The starting design is an 81-residue minibinder modelled against serine acetyltransferase from Bacillaceae.

Target sequence: MLPELYYQRLLRKSEYLKSQGKKSAFASKRYNWSLRKLKQVGSKLGFSIHPQSFGPGLKIPHYGSVTVNKKARIGKNCEIHSGVNIGAHKGVAPKIGNNVYIGPGAKIFGNVKIGNNVSIGANSVVTKDLPDNVTVVGVPAKIIKTNTKSQSRRGYDIVKERRQESMSES

Starting binder sequence: EDDDEDEDEDIDFLLEFLDDMEEEFYAFLSEEEYENWDTDDYAKFIKSDSFLQYIADKLASKGFSKATRDYLLSLFEKLVA

Folding the sequences together gives this model.
Amino acid sequence: MLPELYYQRLLRKSEYLKSQGKKSAFASKRYNWSLRKLKQVGSKLGFSIHPQSFGPGLKIPHYGSVTVNKKARIGKNCEIHSGVNIGAHKGVAPKIGNNVYIGPGAKIFGNVKIGNNVSIGANSVVTKDLPDNVTVVGVPAKIIKTNTKSQSRRGYDIVKERRQESMSES
Amino acid sequence: EDDDEDEDEDIDFLLEFLDDMEEEFYAFLSEEEYENWDTDDYAKFIKSDSFLQYIADKLASKGFSKATRDYLLSLFEKLVA
Repeated sequence: MLPELYYQRLLRKSEYLKSQGKKSAFASKRYNWSLRKLKQVGSKLGFSIHPQSFGPGLKIPHYGSVTVNKKARIGKNCEIHSGVNIGAHKGVAPKIGNNVYIGPGAKIFGNVKIGNNVSIGANSVVTKDLPDNVTVVGVPAKIIKTNTKSQSRRGYDIVKERRQESMSES
Repeated sequence: EDDDEDEDEDIDFLLEFLDDMEEEFYAFLSEEEYENWDTDDYAKFIKSDSFLQYIADKLASKGFSKATRDYLLSLFEKLVA
């Protein structure tokens, strides 16, 4: 099993356990245990990602540094590459939509709202809001084109569609 | 809190054992399921009869007494509830 996929399993496990709350000493210990394991594996891969930061369908293609502030919120089907930082500024972290590609070394900081279907080029620095359906590059990031097709893999949507089809006509 | 060392050791064993069993069970998932695993998938998996039976079978294979297996399974049920 690829270590990145194993890390995503631990992430989703920790999210489930967090959603169950601290109903008992057992529940608290299980959640804390899962966070320790997540951090242990994350430190080996260079990942610092918190439960509930990402919607479903997260893809992390390679190990390497990926650091995401606990207050950041990212939608479904995000693809995020090594060297990426998503950070807070003055206590506010980015909010990022669905189907976003975040290229290697990109930096996204502060109170920014990034729309859906956005591609952020390698080593770009994003400090201002981005609308839906754009590709940006540079320092500071500038819009270089409008997107007409998905900027990230939509594997989560495909799997859910197949499950609905297999449950067919009841 | 301070004097629950025996139960804490049993819980630590089960947490590590559970991590190992989850890893082994993931080997049986299809590549597509594996790549797109989400929080709802984990919730269904951990509560499934298939996984509970897998745990019970693995505990039996470790040579524990019936009393020890019954105790560990009761703790496991509390852990995954």

Helix 1 of the binder lies along target Phe26 and Trp33 and forms salt bridges with target Lys13 and Lys29. The following loop reaches target Leu5 and Arg9 and the segment from Tyr156 to Arg163. Binder helix 2 rests on target Tyr16, and helix 4 meets target Phe26.

All structures and binding effects described here, however plausible, are predictions and have not been measured. Replacements are always in the binder, and each mutant is compared with the parent sequence, the best design up to that point.

## Glu32Asp + Thr39Tyr

Glu32Asp + Thr39Tyr appears to impair binding to the target and is dropped. In the loop, the shorter aspartate loses the salt bridge to target Arg162. In helix 2, tyrosine still lies against target Glu15 and Tyr16 but lacks threonine's hydrogen bond to Glu15. Either replacement could be responsible.

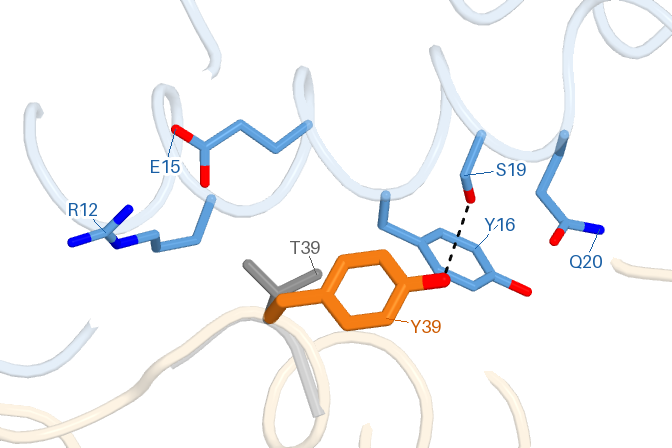
Thr39Tyr near target Glu15 and Tyr16, with the old side chain in gray, the new one in orange and target residues in blue. The close-ups each come from a single predicted structure, whose polar contacts are dashed; some don't hold up in repeat predictions, and the text doesn't count them.

## Glu23Leu + Glu35Phe

Predicted affinity for the Glu23Leu + Glu35Phe mutant stays about the same, so the parent sequence is retained. Leucine in helix 1 keeps contact with target Tyr6 and adds Met1, while phenylalanine in the loop keeps target Leu5 and adds Gln8. Losses elsewhere, including the hydrogen bond from binder Asp19 to target Trp33, may offset these gains.

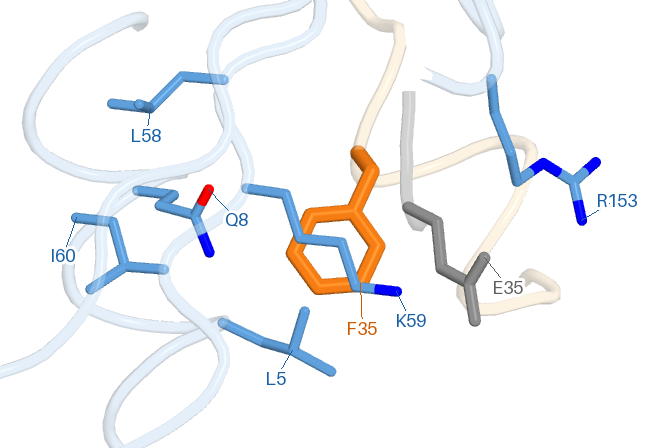
Glu35Phe near target Leu5, Gln8 and Leu58.

## Leu15Val

The predicted effect of Leu15Val is favorable for binding, and the replacement is carried forward. This helix 1 position keeps its contacts with target Lys29, Arg30 and Trp33 and now also meets Phe26. New salt bridges join binder Asp19 to target Lys37 and binder Glu22 to target Arg30, suggesting that the smaller side chain lets the helix settle into a better fit.

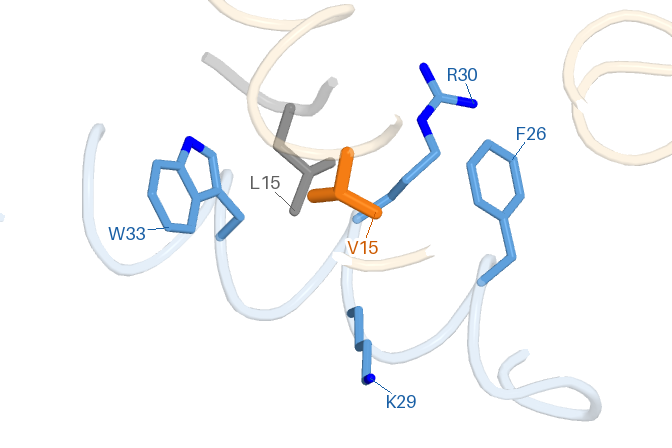
Leu15Val among target Phe26, Lys29, Arg30 and Trp33.

## Asp8Tyr

If Asp8Tyr is made, binding is expected to be comparable, and the replacement is not kept. In the parent sequence, this helix 1 aspartate only grazes target Lys29, and tyrosine makes similarly marginal contact with target Ala25. The position seems too peripheral for an aromatic ring to bury much surface.

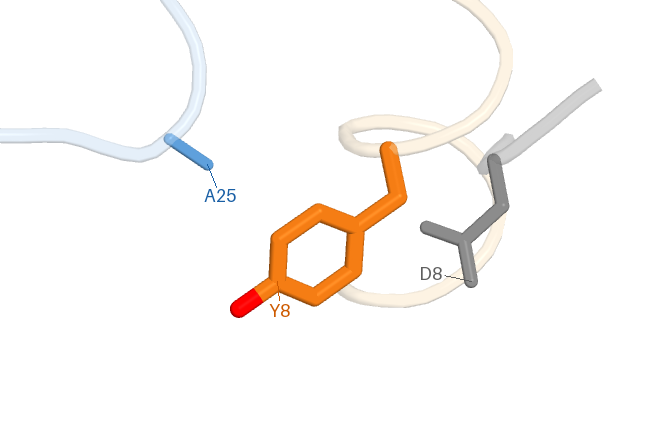
Asp8Tyr near target Ala25.

## Thr39Ala

The Thr39Ala mutant is predicted to perform on par with the parent sequence, which stays in place. Alanine gives up the hydrogen bond to target Glu15 but still rests against Glu15 and Tyr16. That bond therefore appears dispensable, and its loss alone is unlikely to explain the result for Glu32Asp + Thr39Tyr.

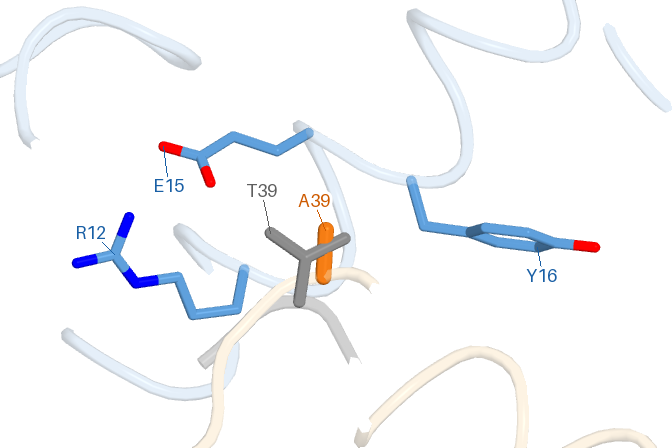
Thr39Ala beside target Arg12, Glu15 and Tyr16.

## Glu22Asp + Leu29Arg + Tyr42Leu + Ile46Ser

In the model, Glu22Asp + Leu29Arg + Tyr42Leu + Ile46Ser appears to impair binding severely, and the set is discarded. The mutant cannot be placed reliably on the target, so only the old contacts offer clues. Binder Glu22 pairs with target Lys13 and Arg30, while binder Tyr42 lies against target Lys13 and Tyr16 and hydrogen-bonds to Arg30. Shortening the acid and removing the phenol could dismantle this network. Binder Leu29 and Ile46 make little or no contact, but no single replacement can be blamed or cleared.

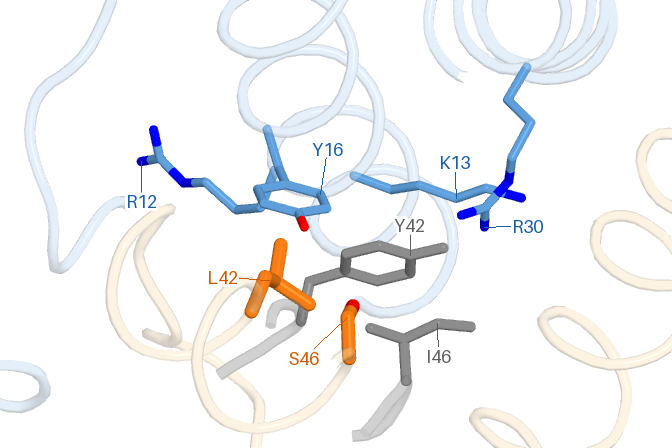
Tyr42Leu + Ile46Ser with target Arg12, Lys13, Tyr16 and Arg30.

## Glu33Tyr

Predicted affinity for the Glu33Tyr mutant is essentially unchanged, and it is not adopted. Neither residue at this loop position holds a steady contact with the target. A salt bridge appears between binder Glu35 and target Arg162, without evident benefit.

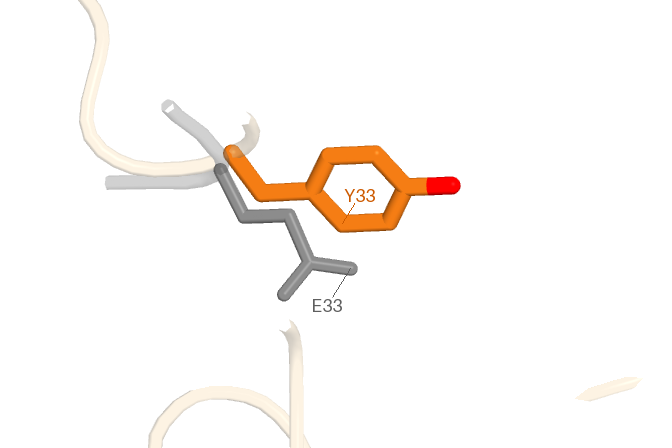
Glu33Tyr, with no target residue close enough to be drawn.

## Leu79Phe

Leu79Phe has a favorable computed effect on binding and joins the parent sequence. Leucine at this helix 4 position touches only target Phe26, whereas phenylalanine also reaches Tyr16, Leu17, Gln20, Ala27 and Arg30. The larger, flat ring probably fills a partly hydrophobic pocket that leucine leaves mostly empty.

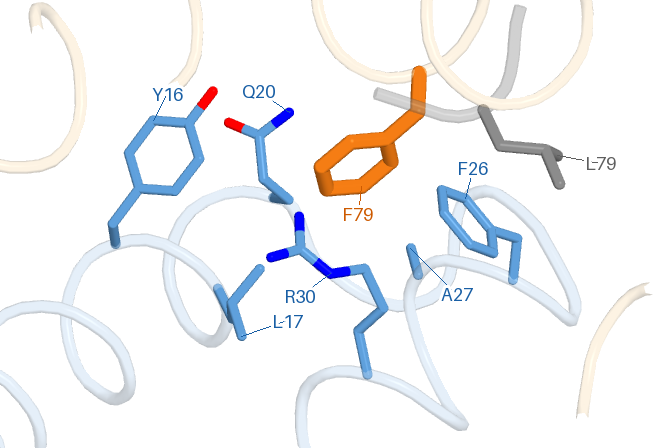
Leu79Phe among target Tyr16, Leu17, Gln20, Phe26, Ala27 and Arg30, with the old binder laid onto the new pose.

## Glu16Lys

With Glu16Lys, binding is expected to be comparable, so the parent sequence stands. The helix 1 glutamate rests on target Trp33, while lysine finds no lasting partner. Tolerance of both the lost contact and the reversed charge suggests that this position contributes little.

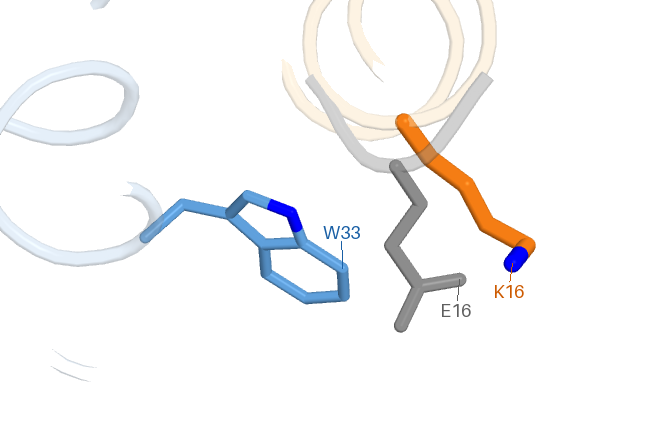
Glu16Lys near target Trp33.

## Tyr26Leu + Thr39Ala

The Tyr26Leu + Thr39Ala mutant is predicted to perform better than the parent sequence, and both replacements are kept. Leucine in helix 1 retains contact with target Arg9 but leaves Tyr6, and alanine retains target Tyr16 but leaves Glu15.

The loop between them changes partners. Binder Glu31, Glu32 and Asn36 gain interactions with target Leu5, Arg162 and Tyr156, respectively, while binder Trp37 and Asp38 lose polar contacts with target Arg12. This rearrangement may account for the gain. The earlier neutral result for Thr39Ala points toward Tyr26Leu or the combination, but Tyr26Leu is not tested alone.

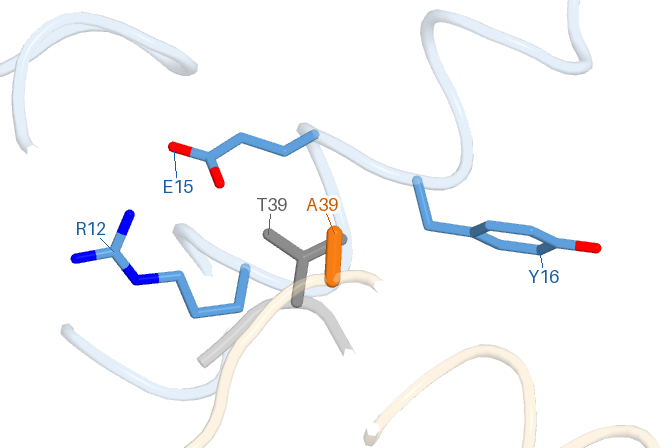
Thr39Ala with target Arg12, Glu15 and Tyr16.

## Glu31Tyr

Glu31Tyr appears to impair modelled binding greatly and is rejected. The loop tyrosine keeps contact with target Leu5 and adds Leu2, so local contacts do not explain the drop. Elsewhere, binder Phe79 loses target Tyr16 and Gln20, and binder Leu18 loses target Arg30. The bulky ring may shift the binder at the expense of these contacts.

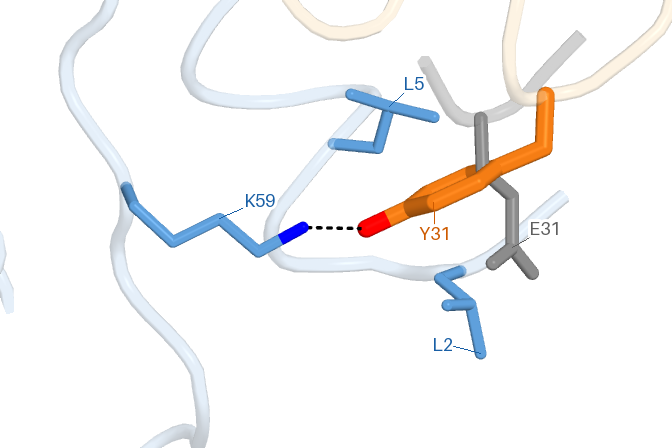
Glu31Tyr near target Leu2, Leu5 and Lys59.

## Val15Ile + Phe79Leu

Predicted affinity for the Val15Ile + Phe79Leu mutant goes down, and neither replacement is kept. Isoleucine lacks valine's contact with target Phe26, as do binder Leu14 and Leu18 in this mutant. Leucine at position 79 reaches only target Phe26 and Arg30, vacating the rest of the pocket. Both changes run against earlier gains, although their shares of the loss cannot be separated.

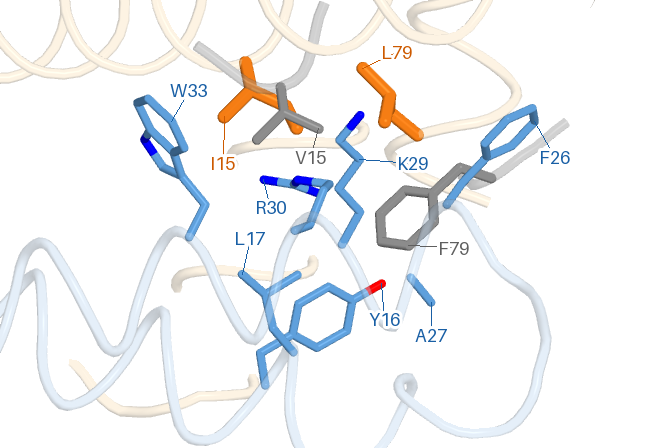
Val15Ile + Phe79Leu with target Tyr16, Leu17, Phe26, Arg30 and Trp33.

## Ile46Gln

The predicted effect of Ile46Gln is unfavorable for binding, so isoleucine stays. This helix 2 residue only brushes target Tyr16 and Arg30, whereas glutamine hydrogen-bonds to Arg30. However, binder Phe79 loses contact with target Tyr16, Leu17 and Gln20. The new polar bond seems not to repay the disturbed packing.

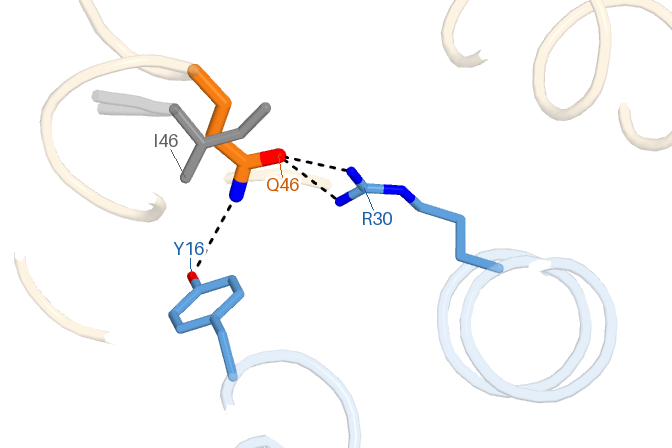
Ile46Gln beside target Tyr16 and Arg30.

## Glu33Tyr + Asp38Thr + Leu75Ile + Lys78Asp

If Glu33Tyr + Asp38Thr + Leu75Ile + Lys78Asp is made, binding is expected to be better, and all four are carried forward. In the loop, binder Tyr33 and Glu35 gain backbone hydrogen bonds to target Arg163, and binder Glu31 gains contacts with target Met1 and Leu2. Threonine stays against target Tyr156 but loses aspartate's hydrogen bond to it and the salt bridge to target Lys160.

In helix 4, isoleucine sits more fully on target Phe26 than leucine does, while position 78 has no stable contact before or after. The gain may come from the loop, this packing or both, and cannot be assigned to one replacement.

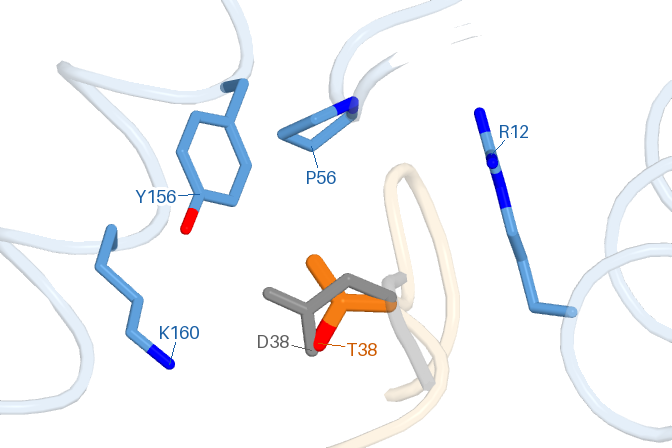
Asp38Thr near target Arg12, Pro56, Tyr156 and Lys160.

## Ala43Gly

The Ala43Gly mutant is computed to bind on par with the parent sequence and is not retained. Removing the methyl group from helix 2 leaves only slight contact with target Tyr16, and binder Glu35 loses its backbone bond to target Arg163. Neither interaction seems essential.

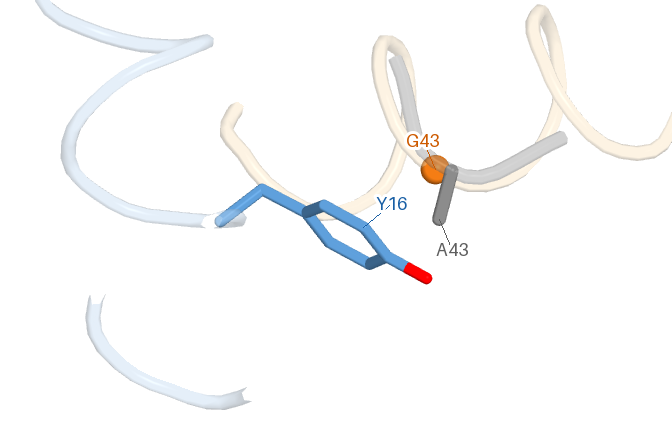
Ala43Gly beside target Tyr16.

## Glu22Trp

Glu22Trp appears to impair predicted binding severely and is discarded. The helix 1 glutamate forms salt bridges with target Lys13 and Arg30, whereas the mutant yields no dependable bound structure. A large neutral ring cannot balance those positive charges and may also crowd the site.

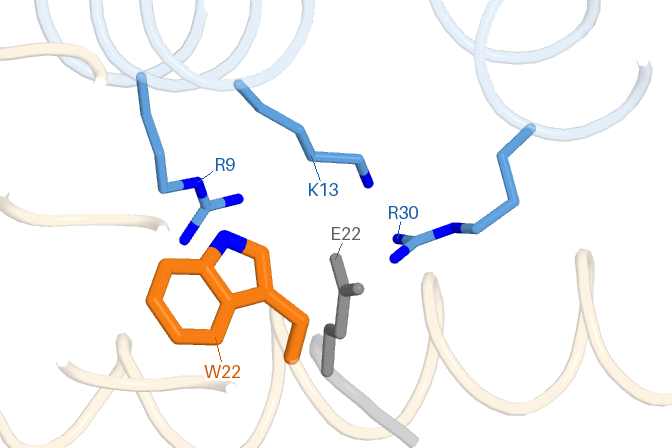
Glu22Trp with target Arg9, Lys13 and Arg30.

## Glu22Ile

Predicted affinity for the Glu22Ile mutant falls sharply, and the parent sequence is kept. Again the mutant's placement is uncertain. Isoleucine is much smaller than tryptophan but equally unable to pair with target Lys13 and Arg30, so loss of the carboxylate is a likelier shared cause than bulk.

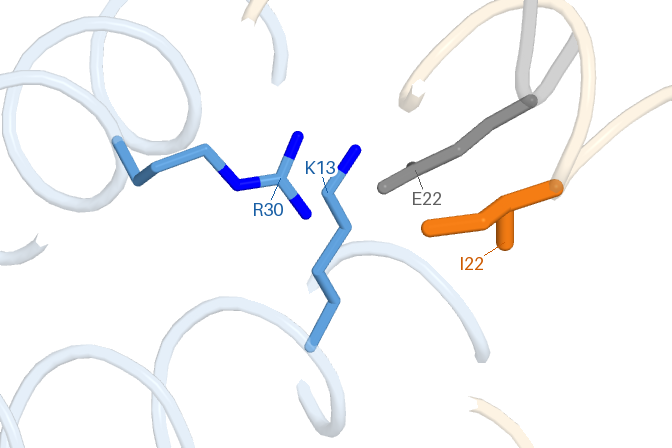
Glu22Ile with target Lys13 and Arg30.

## The resulting design

The best design carries Leu15Val + Tyr26Leu + Glu33Tyr + Asp38Thr + Thr39Ala + Leu75Ile + Lys78Asp + Leu79Phe. It is predicted to bind far better than the starting design, and its interface is modelled with confidence.

Final binder sequence: EDDDEDEDEDIDFLVEFLDDMEEEFLAFLSEEYYENWTADDYAKFIKSDSFLQYIADKLASKGFSKATRDYLLSIFEDFVA

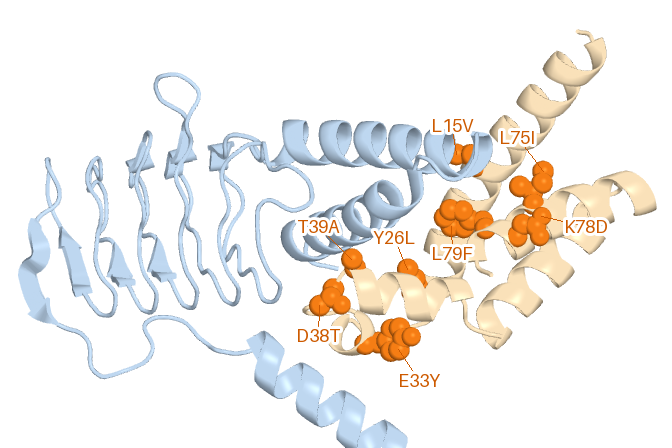
The whole final complex, with the target in pale blue, the binder in pale orange and side chains that differ from the start as orange spheres.

The predictions favor a binder that pairs acids with the target's basic residues and fits hydrophobic side chains around its aromatic ones. Binder Glu22, bridging target Lys13 and Arg30, appears central, with binder Asp19 and Glu23 adding salt bridges. Binder Tyr42 also engages target Lys13 and Arg30, although its contribution is not isolated. Around target Phe26, the preferred fit is a compact valine at binder position 15 and an aromatic phenylalanine at 79, accompanied by a nonpolar isoleucine at 46. In the binder loop, glutamate is strongly preferred to tyrosine at 31, whereas binder positions 8, 16, 33, 39 and 43 tolerate the single replacements tried.

The predictions argue against hydrophobic residues at binder position 22, and even aspartate is doubtful there, having appeared only in a much poorer combined mutant. They also disfavor replacements that gain a local contact while loosening binder Phe79 from its pocket between target Tyr16 and Phe26.